Designing a nanobody against 6-carboxy-5,6,7,8-tetrahydropterin synthase

An arginine projects from a helix of bacterial 6-carboxy-5,6,7,8-tetrahydropterin synthase, a positive charge between a nearby glutamate and a proline. Around it lies the surface that this nanobody is modelled to cover. All structures and changes in binding described here are predictions, not measurements.

Target sequence: MFEIKVIKYFKASHGLYNFQGEDEPIHEHHWRMEVVVTSEEVDVSGCAIDFHEVDQAIAEVIRPYEGKAFNDVEPFIEISPSAELIAKHFYNRLAPAFNKQHTALLSVTICEDDYHRATYFT

Starting nanobody: EVQLQASGGGLVQPGGSLRLSCAASGITVSDADMSWYRQAPGKQREVVATIFTSGLTIYQDSVEGRFTISRDMAKNTVYLQMNSLKPEDTAVYFCNALDEDGNGRYYWGQGTQVTVSS

The two are predicted to dock like this:
């Protein structure tokens, strides 16, 4: 069993809904996203996964939010864009790209900064 | 106003094929991430296939190799070609758009029932 981690950075802003009774002011983070995929095997070249395909899928799911507020784009118009719920959303959008015969999406981690992160897995 | 009209559902035997259509108005299908979702009785709605604005496609594992998402720019329509259908594919299917150029909202078509039974 192999574990592959891919890391992507992007800028986006957010504010939590109903945080201590009020909506939080919108503020920006340099987000770090960590995507972990497992693989049971490698191909004839010794590669467990095609990093180019992985990078493309990750870029596509991030693109609606990059340079914007999560709050202005679904599902976070209605759902509070916490690191936890952002991680869950990205997990659910990426699972179809990685849940294959011999590979699986293990987890998605969303880091607001060096000290605060949330991981979603099933 | 944005409208998505899904059609093409029906009753089919196992191993059969159907093509779902999602005709869009008020939005250009190449300017949005277009997805097909399905919902089986008692289950949560799940994404089956997505075609991104770039043309990249992603499929749920259970349908990859059997289903193909595509779009026709001239007709402003998204398709889901479903081959080798299984009873497990029985669900209501929904077309979805995420409008990247607009207000960041989802748009949903009405569901179309697909039933795979002998």
């Amino acid at each position: 069993m192999f574990e592959i981690k891919v890391i992507k950075y992007f800028k986006a802003s957010h504010g939590l809904y109903n945080f201590q009774g009020e909506d939080e002011p919108i503020h920006e983070h340099h987000w770090r996203m960590e995507v972990v995929v497992t693989s049971e095997e490698v191909d004839v070249s010794g590669c467990a996964i095609d990093f180019h395909e992985v990078d493309q899928a990750i870029a596509e799911v991030i693109r609606p939010y990059e340079g914007k507020a999560f709050n202005d784009v679904e599902p976070f118009i209605e759902i509070s864009p916490s690191a936890e719920l952002i991680a869950k959303h990205f997990y659910n959008r990426l699972a179809p790209a990685f849940n294959k015969q011999h590979t699986a999406l293990l987890s998605v981690t969303i880091c607001e900064d060096d000290y605060h992160r949330a991981t979603y897995f099933t | 106003e944005v409208q998505l009209q899904a059609s093409g559902g029906g009753l089919v035997q196992p191993g059969g094929s159907l093509r779902l259509s999602c005709a869009a108005s008020g939005i250009t299908v190449s300017d949005a991430d277009m997805s097909w979702y399905r919902q089986a009785p008692g289950k949560q709605r799940e994404v089956v296939a997505t075609i991104f604005t770039s043309g990249l496609t992603i499929y749920q594992d259970s349908v990859e190799g059997r289903f193909t998402i595509s779009r026709d720019m001239a007709k402003n329509t998204v398709y889901l070609q479903m081959n080798s259908l299984k009873p497990e594919d029985t669900a209501v299917y929904f077309c979805n758009a995420l409008d990247e150029d607009g207000n960041g909202r989802y748009y949903w078509g009405q569901g179309t029932q697909v039933t795979v039974s002998s």

Numbering runs sequentially along each chain, without an antibody scheme. The arginine is the target's Arg63, and the starting design meets it with all three binding loops: Asp33 in CDR1, Thr53 in CDR2 and Glu100 in CDR3. Each round alters the current lead, initially the starting design, and is compared with it.

1. What happens when I58E puts a charge into CDR2? The variant is expected to be a weaker binder. The binder's Ile58 rests against the target's Pro96 and Ala97, a nonpolar patch that probably offers a carboxylate little in return for shedding water. The variant cannot be placed reliably, so its own contacts are unknown.

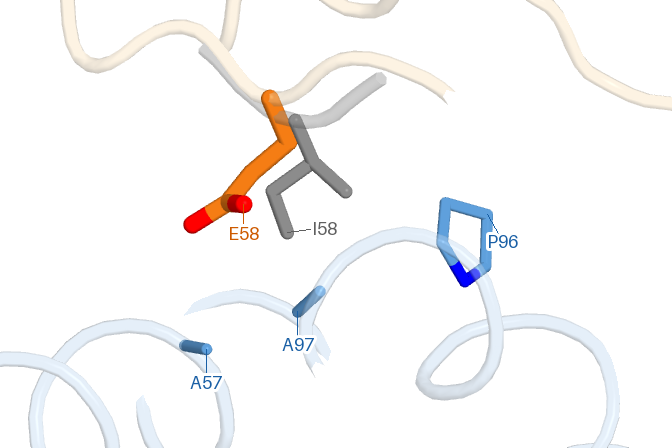
I58E near the target's Ala57, Pro96 and Ala97, with the old side chain gray, the new one orange and target residues blue. Throughout, dashed lines are the polar contacts of just the one model drawn; a bond that most other predictions lack is treated as absent in the text.

2. How does T53F+L98I+Y106D fare? A much weaker binder is expected. In the current lead, Thr53 hydrogen-bonds to the target's Arg63, while Leu98 and Tyr106 of CDR3 lie against its Pro64 and Glu74. With all three replaced and no dependable arrangement emerging, the blame cannot be divided.

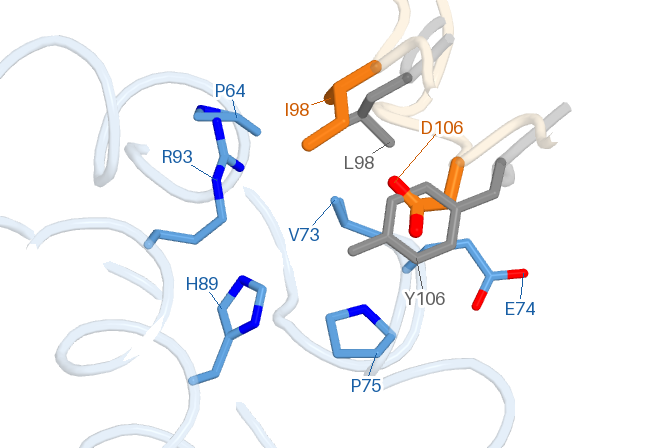
L98I+Y106D, with target residues including Pro64, Val73 and Glu74.

3. Does F52L+I58V+Y59F, all in CDR2, help? No, this is expected to be a much weaker binder. The binder's Phe52 covers the target's Glu60 and Val61, and trimming both it and Ile58 may leave gaps. Tyr59 bonds to the target's Lys100 through its backbone, which phenylalanine could also do, but the model is too uncertain to tell.

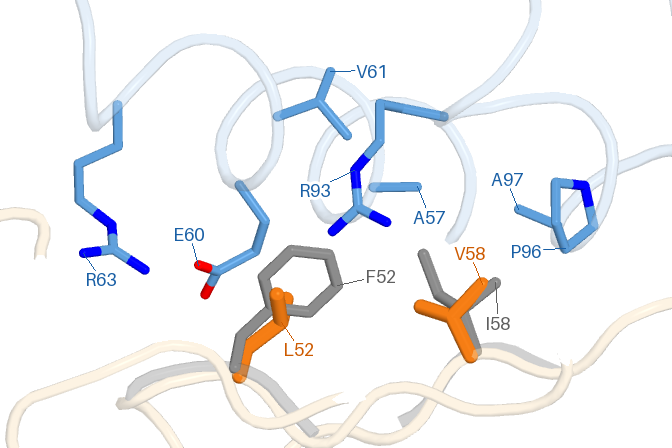
F52L+I58V laid onto the earlier design's pose, near the target's Glu60, Val61, Pro96 and Ala97.

4. What does Y106D do alone? It is expected to give a weaker binder. The tyrosine ring lies along the target's Glu74, and a short aspartate may be unable to keep that contact. Its actual position is unresolved.

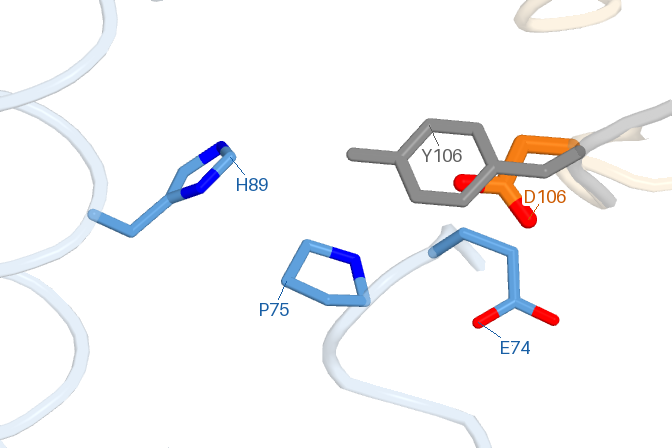
Y106D beside the target's Glu74, Pro75 and His89.

5. What comes of S35L+L56I+Y106F, one change in each loop? The result is expected to be a weaker binder. The binder's Ser35 only grazes the target's Arg93, Leu56 meets its Gln56, and Tyr106 its Glu74. No convincing complex is predicted, and these old contacts do not reveal which change matters.

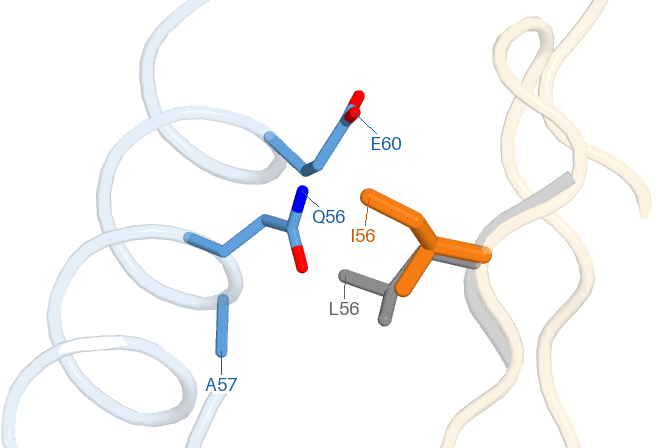
L56I beside the target's Gln56, Ala57 and Glu60.

6. What if T53I replaces a hydroxyl with a hydrocarbon group? This design is expected to be a stronger binder and becomes the current lead. The hydrogen bond to the target's Arg63 gives way to close nonpolar contact, plausible because arginine has a greasy stem beneath its charged tip. The binder's Asp101 also gains a salt bridge to the target's Lys68, so the benefit may be partly indirect.

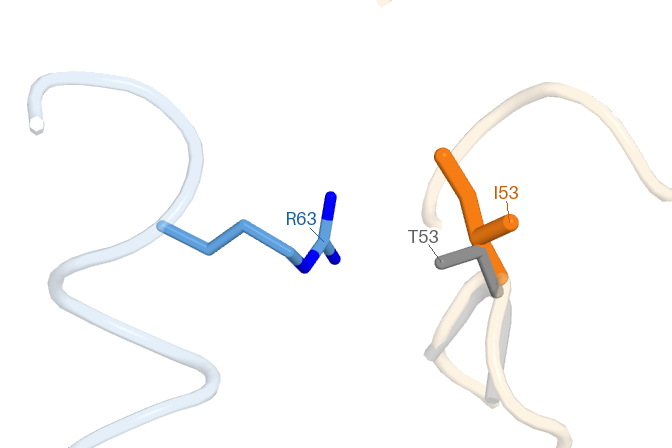
T53I beside the target's Arg63.

7. How much does G104A, a single added methyl group in CDR3, matter? The variant is expected to be a much weaker binder. The binder's Gly104 makes a backbone-to-backbone hydrogen bond with the target's Glu74. So close an approach may leave no room for a side chain, or need a bend that only glycine adopts easily. The alanine version finds no clear fit.

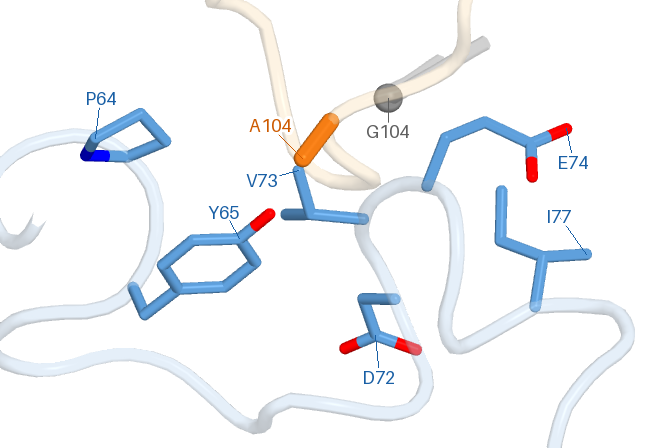
G104A laid onto the earlier design's pose, near the target's Asp72, Val73 and Glu74.

8. And F52L by itself? Expect a much weaker binder. In the current lead, Phe52 lies against the target's Glu60, and leucine yields no trustworthy placement. Since leucine is also hydrophobic, the ring's breadth and flatness seem to be what counts.

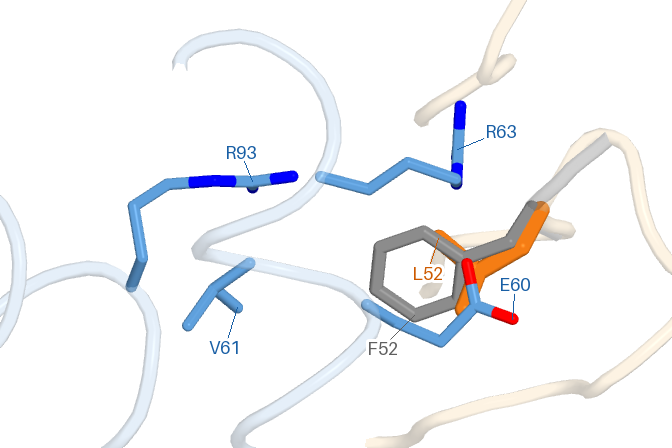
F52L laid onto the earlier design's pose, near the target's Glu60, Val61 and Arg63.

9. Where does I58W+E100I+G104K lead? It is expected to produce a much weaker binder, whose position on the target is unclear. The binder's Ile58 now only brushes the target's Arg93 and Ala97, while Glu100 forms a salt bridge with Arg63, touches Pro64 and bonds through the backbone to Lys68. Losing Gly104 could be enough, given round 7, but it is not isolated here.

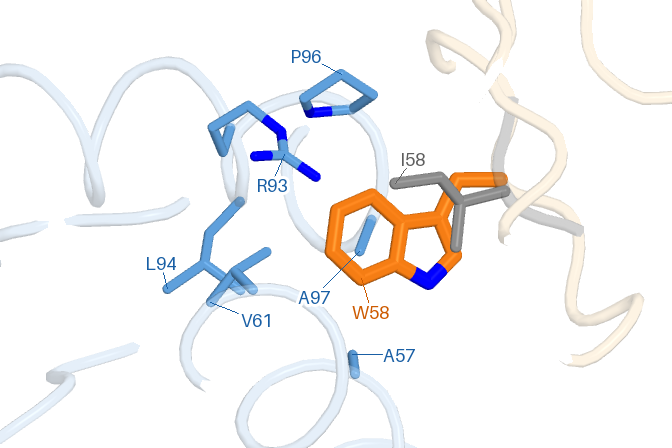
I58W among target residues including Arg93, Pro96 and Ala97.

10. Is L56F, a ring in place of a branched chain in CDR2, an improvement? Yes, it is expected to be a stronger binder and is carried forward. Leucine touches the target's Gln56 and Glu60, and phenylalanine adds Ala57, apparently covering more of the helix. The binder's Asp33 also no longer sits close to the like charge of the target's Glu60.

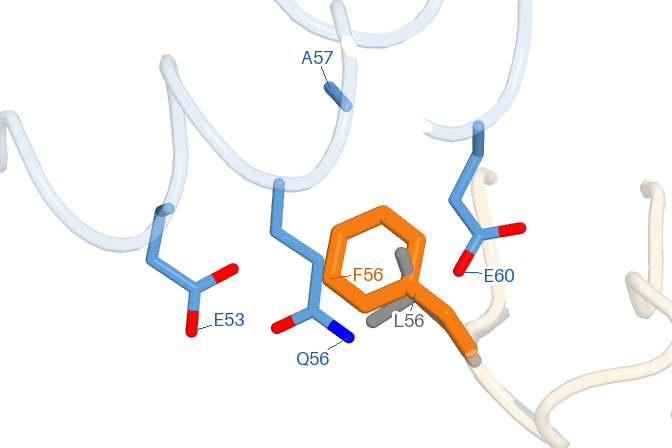
L56F beside the target's Glu53, Gln56, Ala57 and Glu60.

11. What follows when D33Q makes a CDR1 residue neutral? A much weaker binder is the expectation. The binder's Asp33 has a salt bridge with the target's Arg63, which glutamine cannot form. The lost charge or the extra length could be responsible, and the prediction is too unsettled to separate them.

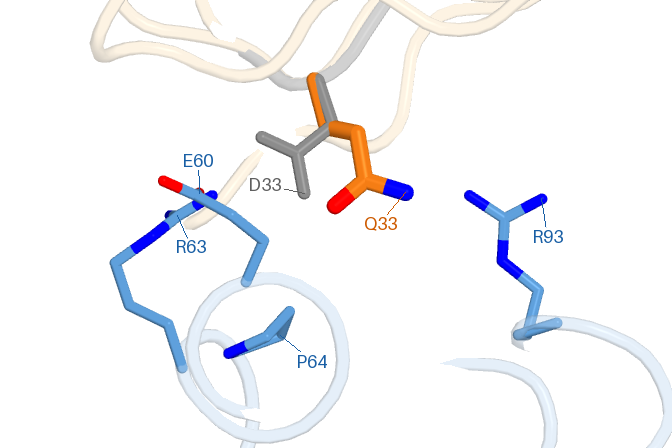
D33Q laid onto the earlier design's pose, near the target's Glu60, Arg63 and Pro64.

12. What about V29I+E100V+Y106E? Together they are expected to make a stronger binder, which takes over as the current lead. The binder's position 29, in CDR1, has no lasting target contact either way. Val100 gives up the salt bridge to the target's Arg63 but keeps the Pro64 contact and the backbone bond to Lys68. Glu106 lies along the target's Glu74 as tyrosine did, so reach may matter more than charge there. The binder's Asp33 and Asp101 lose their salt bridges too, leaving the gain unexplained by contacts and creditable to no single change.

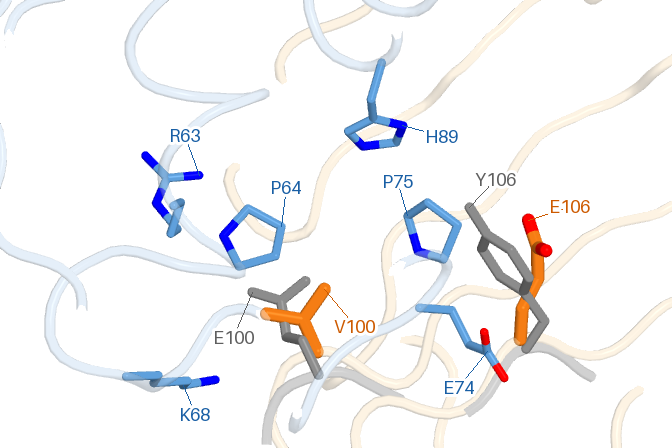
E100V+Y106E, with target residues including Arg63, Pro64, Lys68 and Glu74.

13. How does S54G+F56H+V100Y compare? It is expected to be a much weaker binder. In CDR2, Gly54 lacks serine's hydrogen bond to the target's Glu60, and His56 no longer reaches Ala57. Tyr100 adds contacts with the target's Arg63 and Val73, and the binder's Asp101 regains its bridge to Lys68, but Leu98 loses touch with Val73. The losses seem to outweigh the additions.

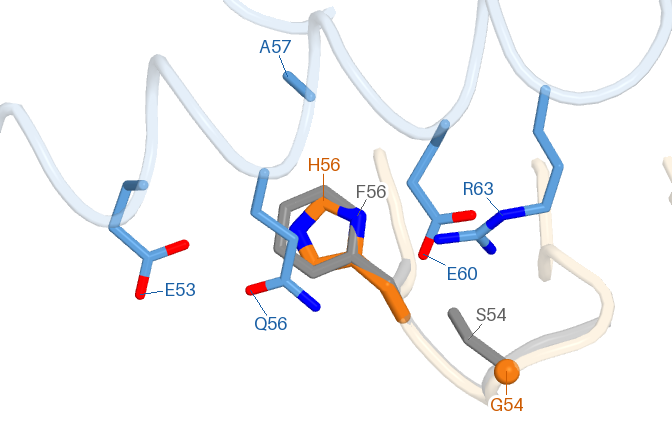
F56H+S54G, with target residues including Gln56, Ala57 and Glu60.

14. What is the effect of G104P? This variant is expected to be a much weaker binder, with no credible fit to the target. Proline stiffens the loop and has no backbone NH, either of which could disrupt the pairing with the target's Glu74. Together with alanine, it suggests that the position needs glycine.

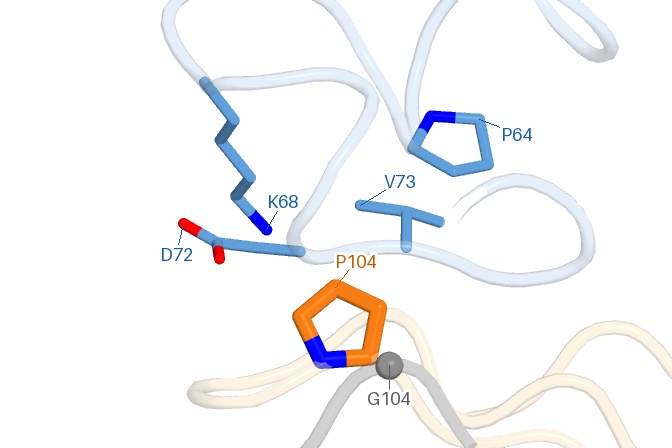
G104P near the target's Pro64, Lys68, Asp72 and Val73.

15. Does the hydroxyl added by F56Y make a difference? The variant is expected to bind about as well, and the current lead keeps phenylalanine. Both rings cover the target's Gln56, Ala57 and Glu60, so the ring itself appears to do the work.

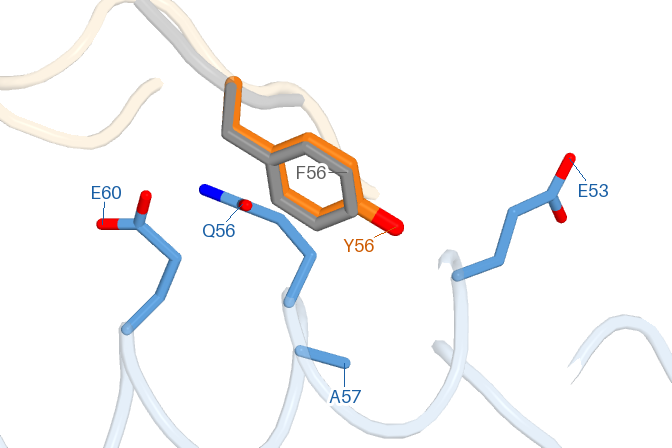
F56Y beside the target's Glu53, Gln56, Ala57 and Glu60.

16. What does F56N+L98W+V100R bring? It is expected to be a much weaker binder and cannot be positioned with confidence. Asparagine removes the ring from the target's helix, tryptophan may crowd the spot where Leu98 meets the target's Pro64 and Val73, and arginine brings positive charge toward its Arg63 and Lys68. Any of these could contribute.

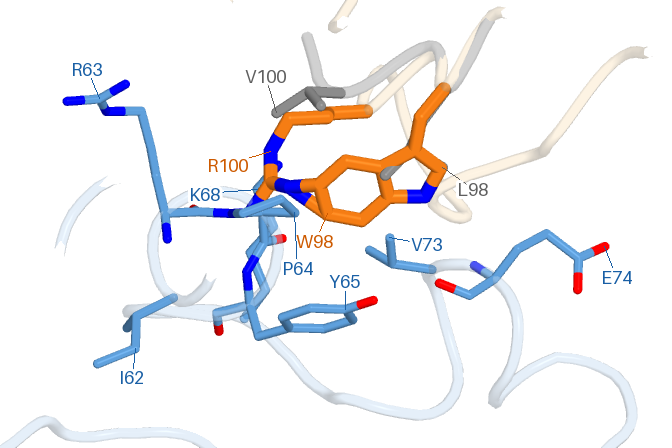
L98W+V100R laid onto the earlier design's pose, near the target's Arg63, Pro64, Lys68 and Val73.

17. How does a small polar side chain, I58S, perform? Here a much weaker binder is expected. Isoleucine sits snugly against the target's Pro96 and Ala97, whereas serine hardly reaches them, and the binder's Phe52 loses contact with the target's Val61. Ile58 may therefore both cover its own patch and steady the neighboring ring.

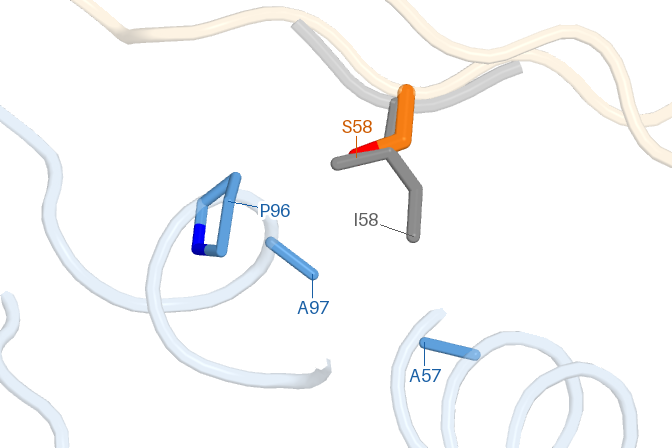
I58S near the target's Ala57, Pro96 and Ala97.

18. What happens with S54H? The design is expected to be a much weaker binder. Serine's hydrogen bond to the target's Glu60 disappears, and histidine merely skims Glu60 and Arg63. The binder's Leu98 also leaves the target's Val73. A short hydroxyl probably fits a geometry that the larger ring cannot match.

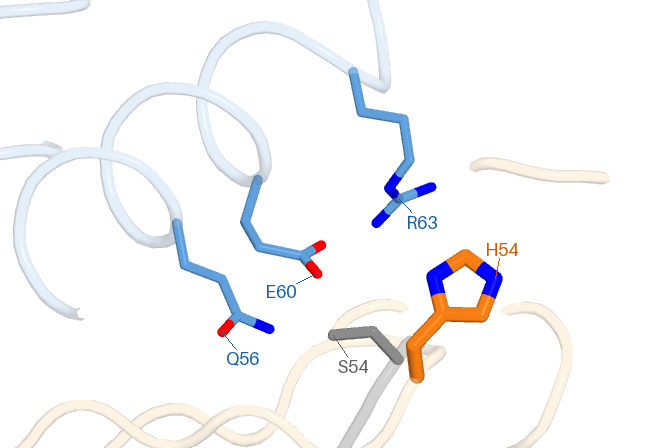
S54H beside the target's Gln56, Glu60 and Arg63.

19. What results from F56H+I58R+V100M? The combination is expected to be a much weaker binder, without a reliable model of the complex. It alters the binder's contacts with the target's Ala57, Pro96 and Pro64 at once. Arginine on Ile58's nonpolar patch is a plausible liability, though the changes cannot be judged separately.

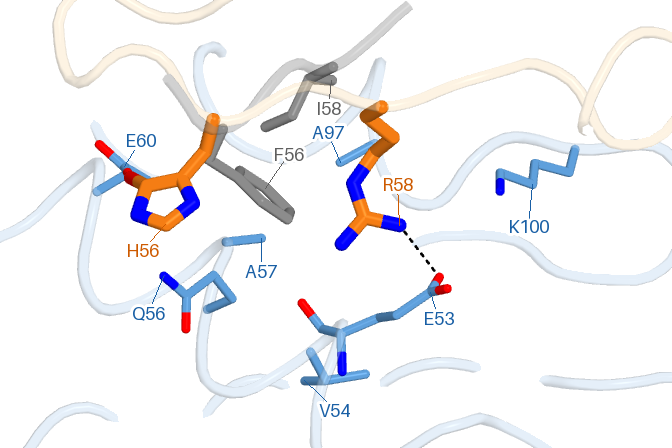
F56H+I58R, with target residues including Gln56, Ala57, Glu60 and Ala97.

The best design is the one from round 12, carrying V29I+T53I+L56F+E100V+Y106E. It is expected to be a much stronger binder than the start, and its interface is predicted with confidence.

Final nanobody: EVQLQASGGGLVQPGGSLRLSCAASGITISDADMSWYRQAPGKQREVVATIFISGFTIYQDSVEGRFTISRDMAKNTVYLQMNSLKPEDTAVYFCNALDVDGNGREYWGQGTQVTVSS

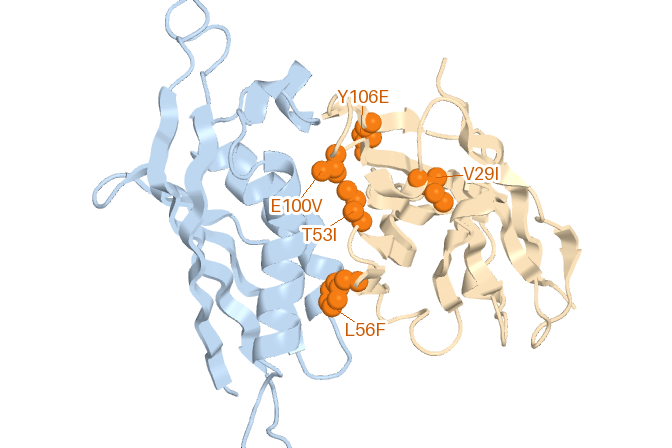
The whole final complex, with the target pale blue, the binder pale orange and side chains that differ from the start as orange spheres.

What does this target want? In CDR2, the predictions favor close, largely nonpolar coverage of its helices: Phe52 over the target's Glu60 and Val61, phenylalanine or tyrosine at 56 over its Gln56, Ala57 and Glu60, and Ile58 over its Pro96 and Ala97. They also favor Ser54 for the hydrogen bond to Glu60, and isoleucine over threonine at the binder's position 53.

In CDR3, the favored design sets Leu98 and Val100 against the target's Pro64, pairs Gly104's backbone with its Glu74, and lays Glu106 alongside. The binder's Arg105 bridges to the target's Glu74 and Glu78, while Tyr59 and the framework's Asp61 and Glu64 engage its Lys100, though none of these is tested alone.

The predictions argue against a side chain at the binder's position 104, polar or charged replacements for Ile58, leucine at 52, histidine at 54, aspartate at 106 and glutamine at 33. They do not demand a salt bridge to the target's Arg63, since the best design does without one.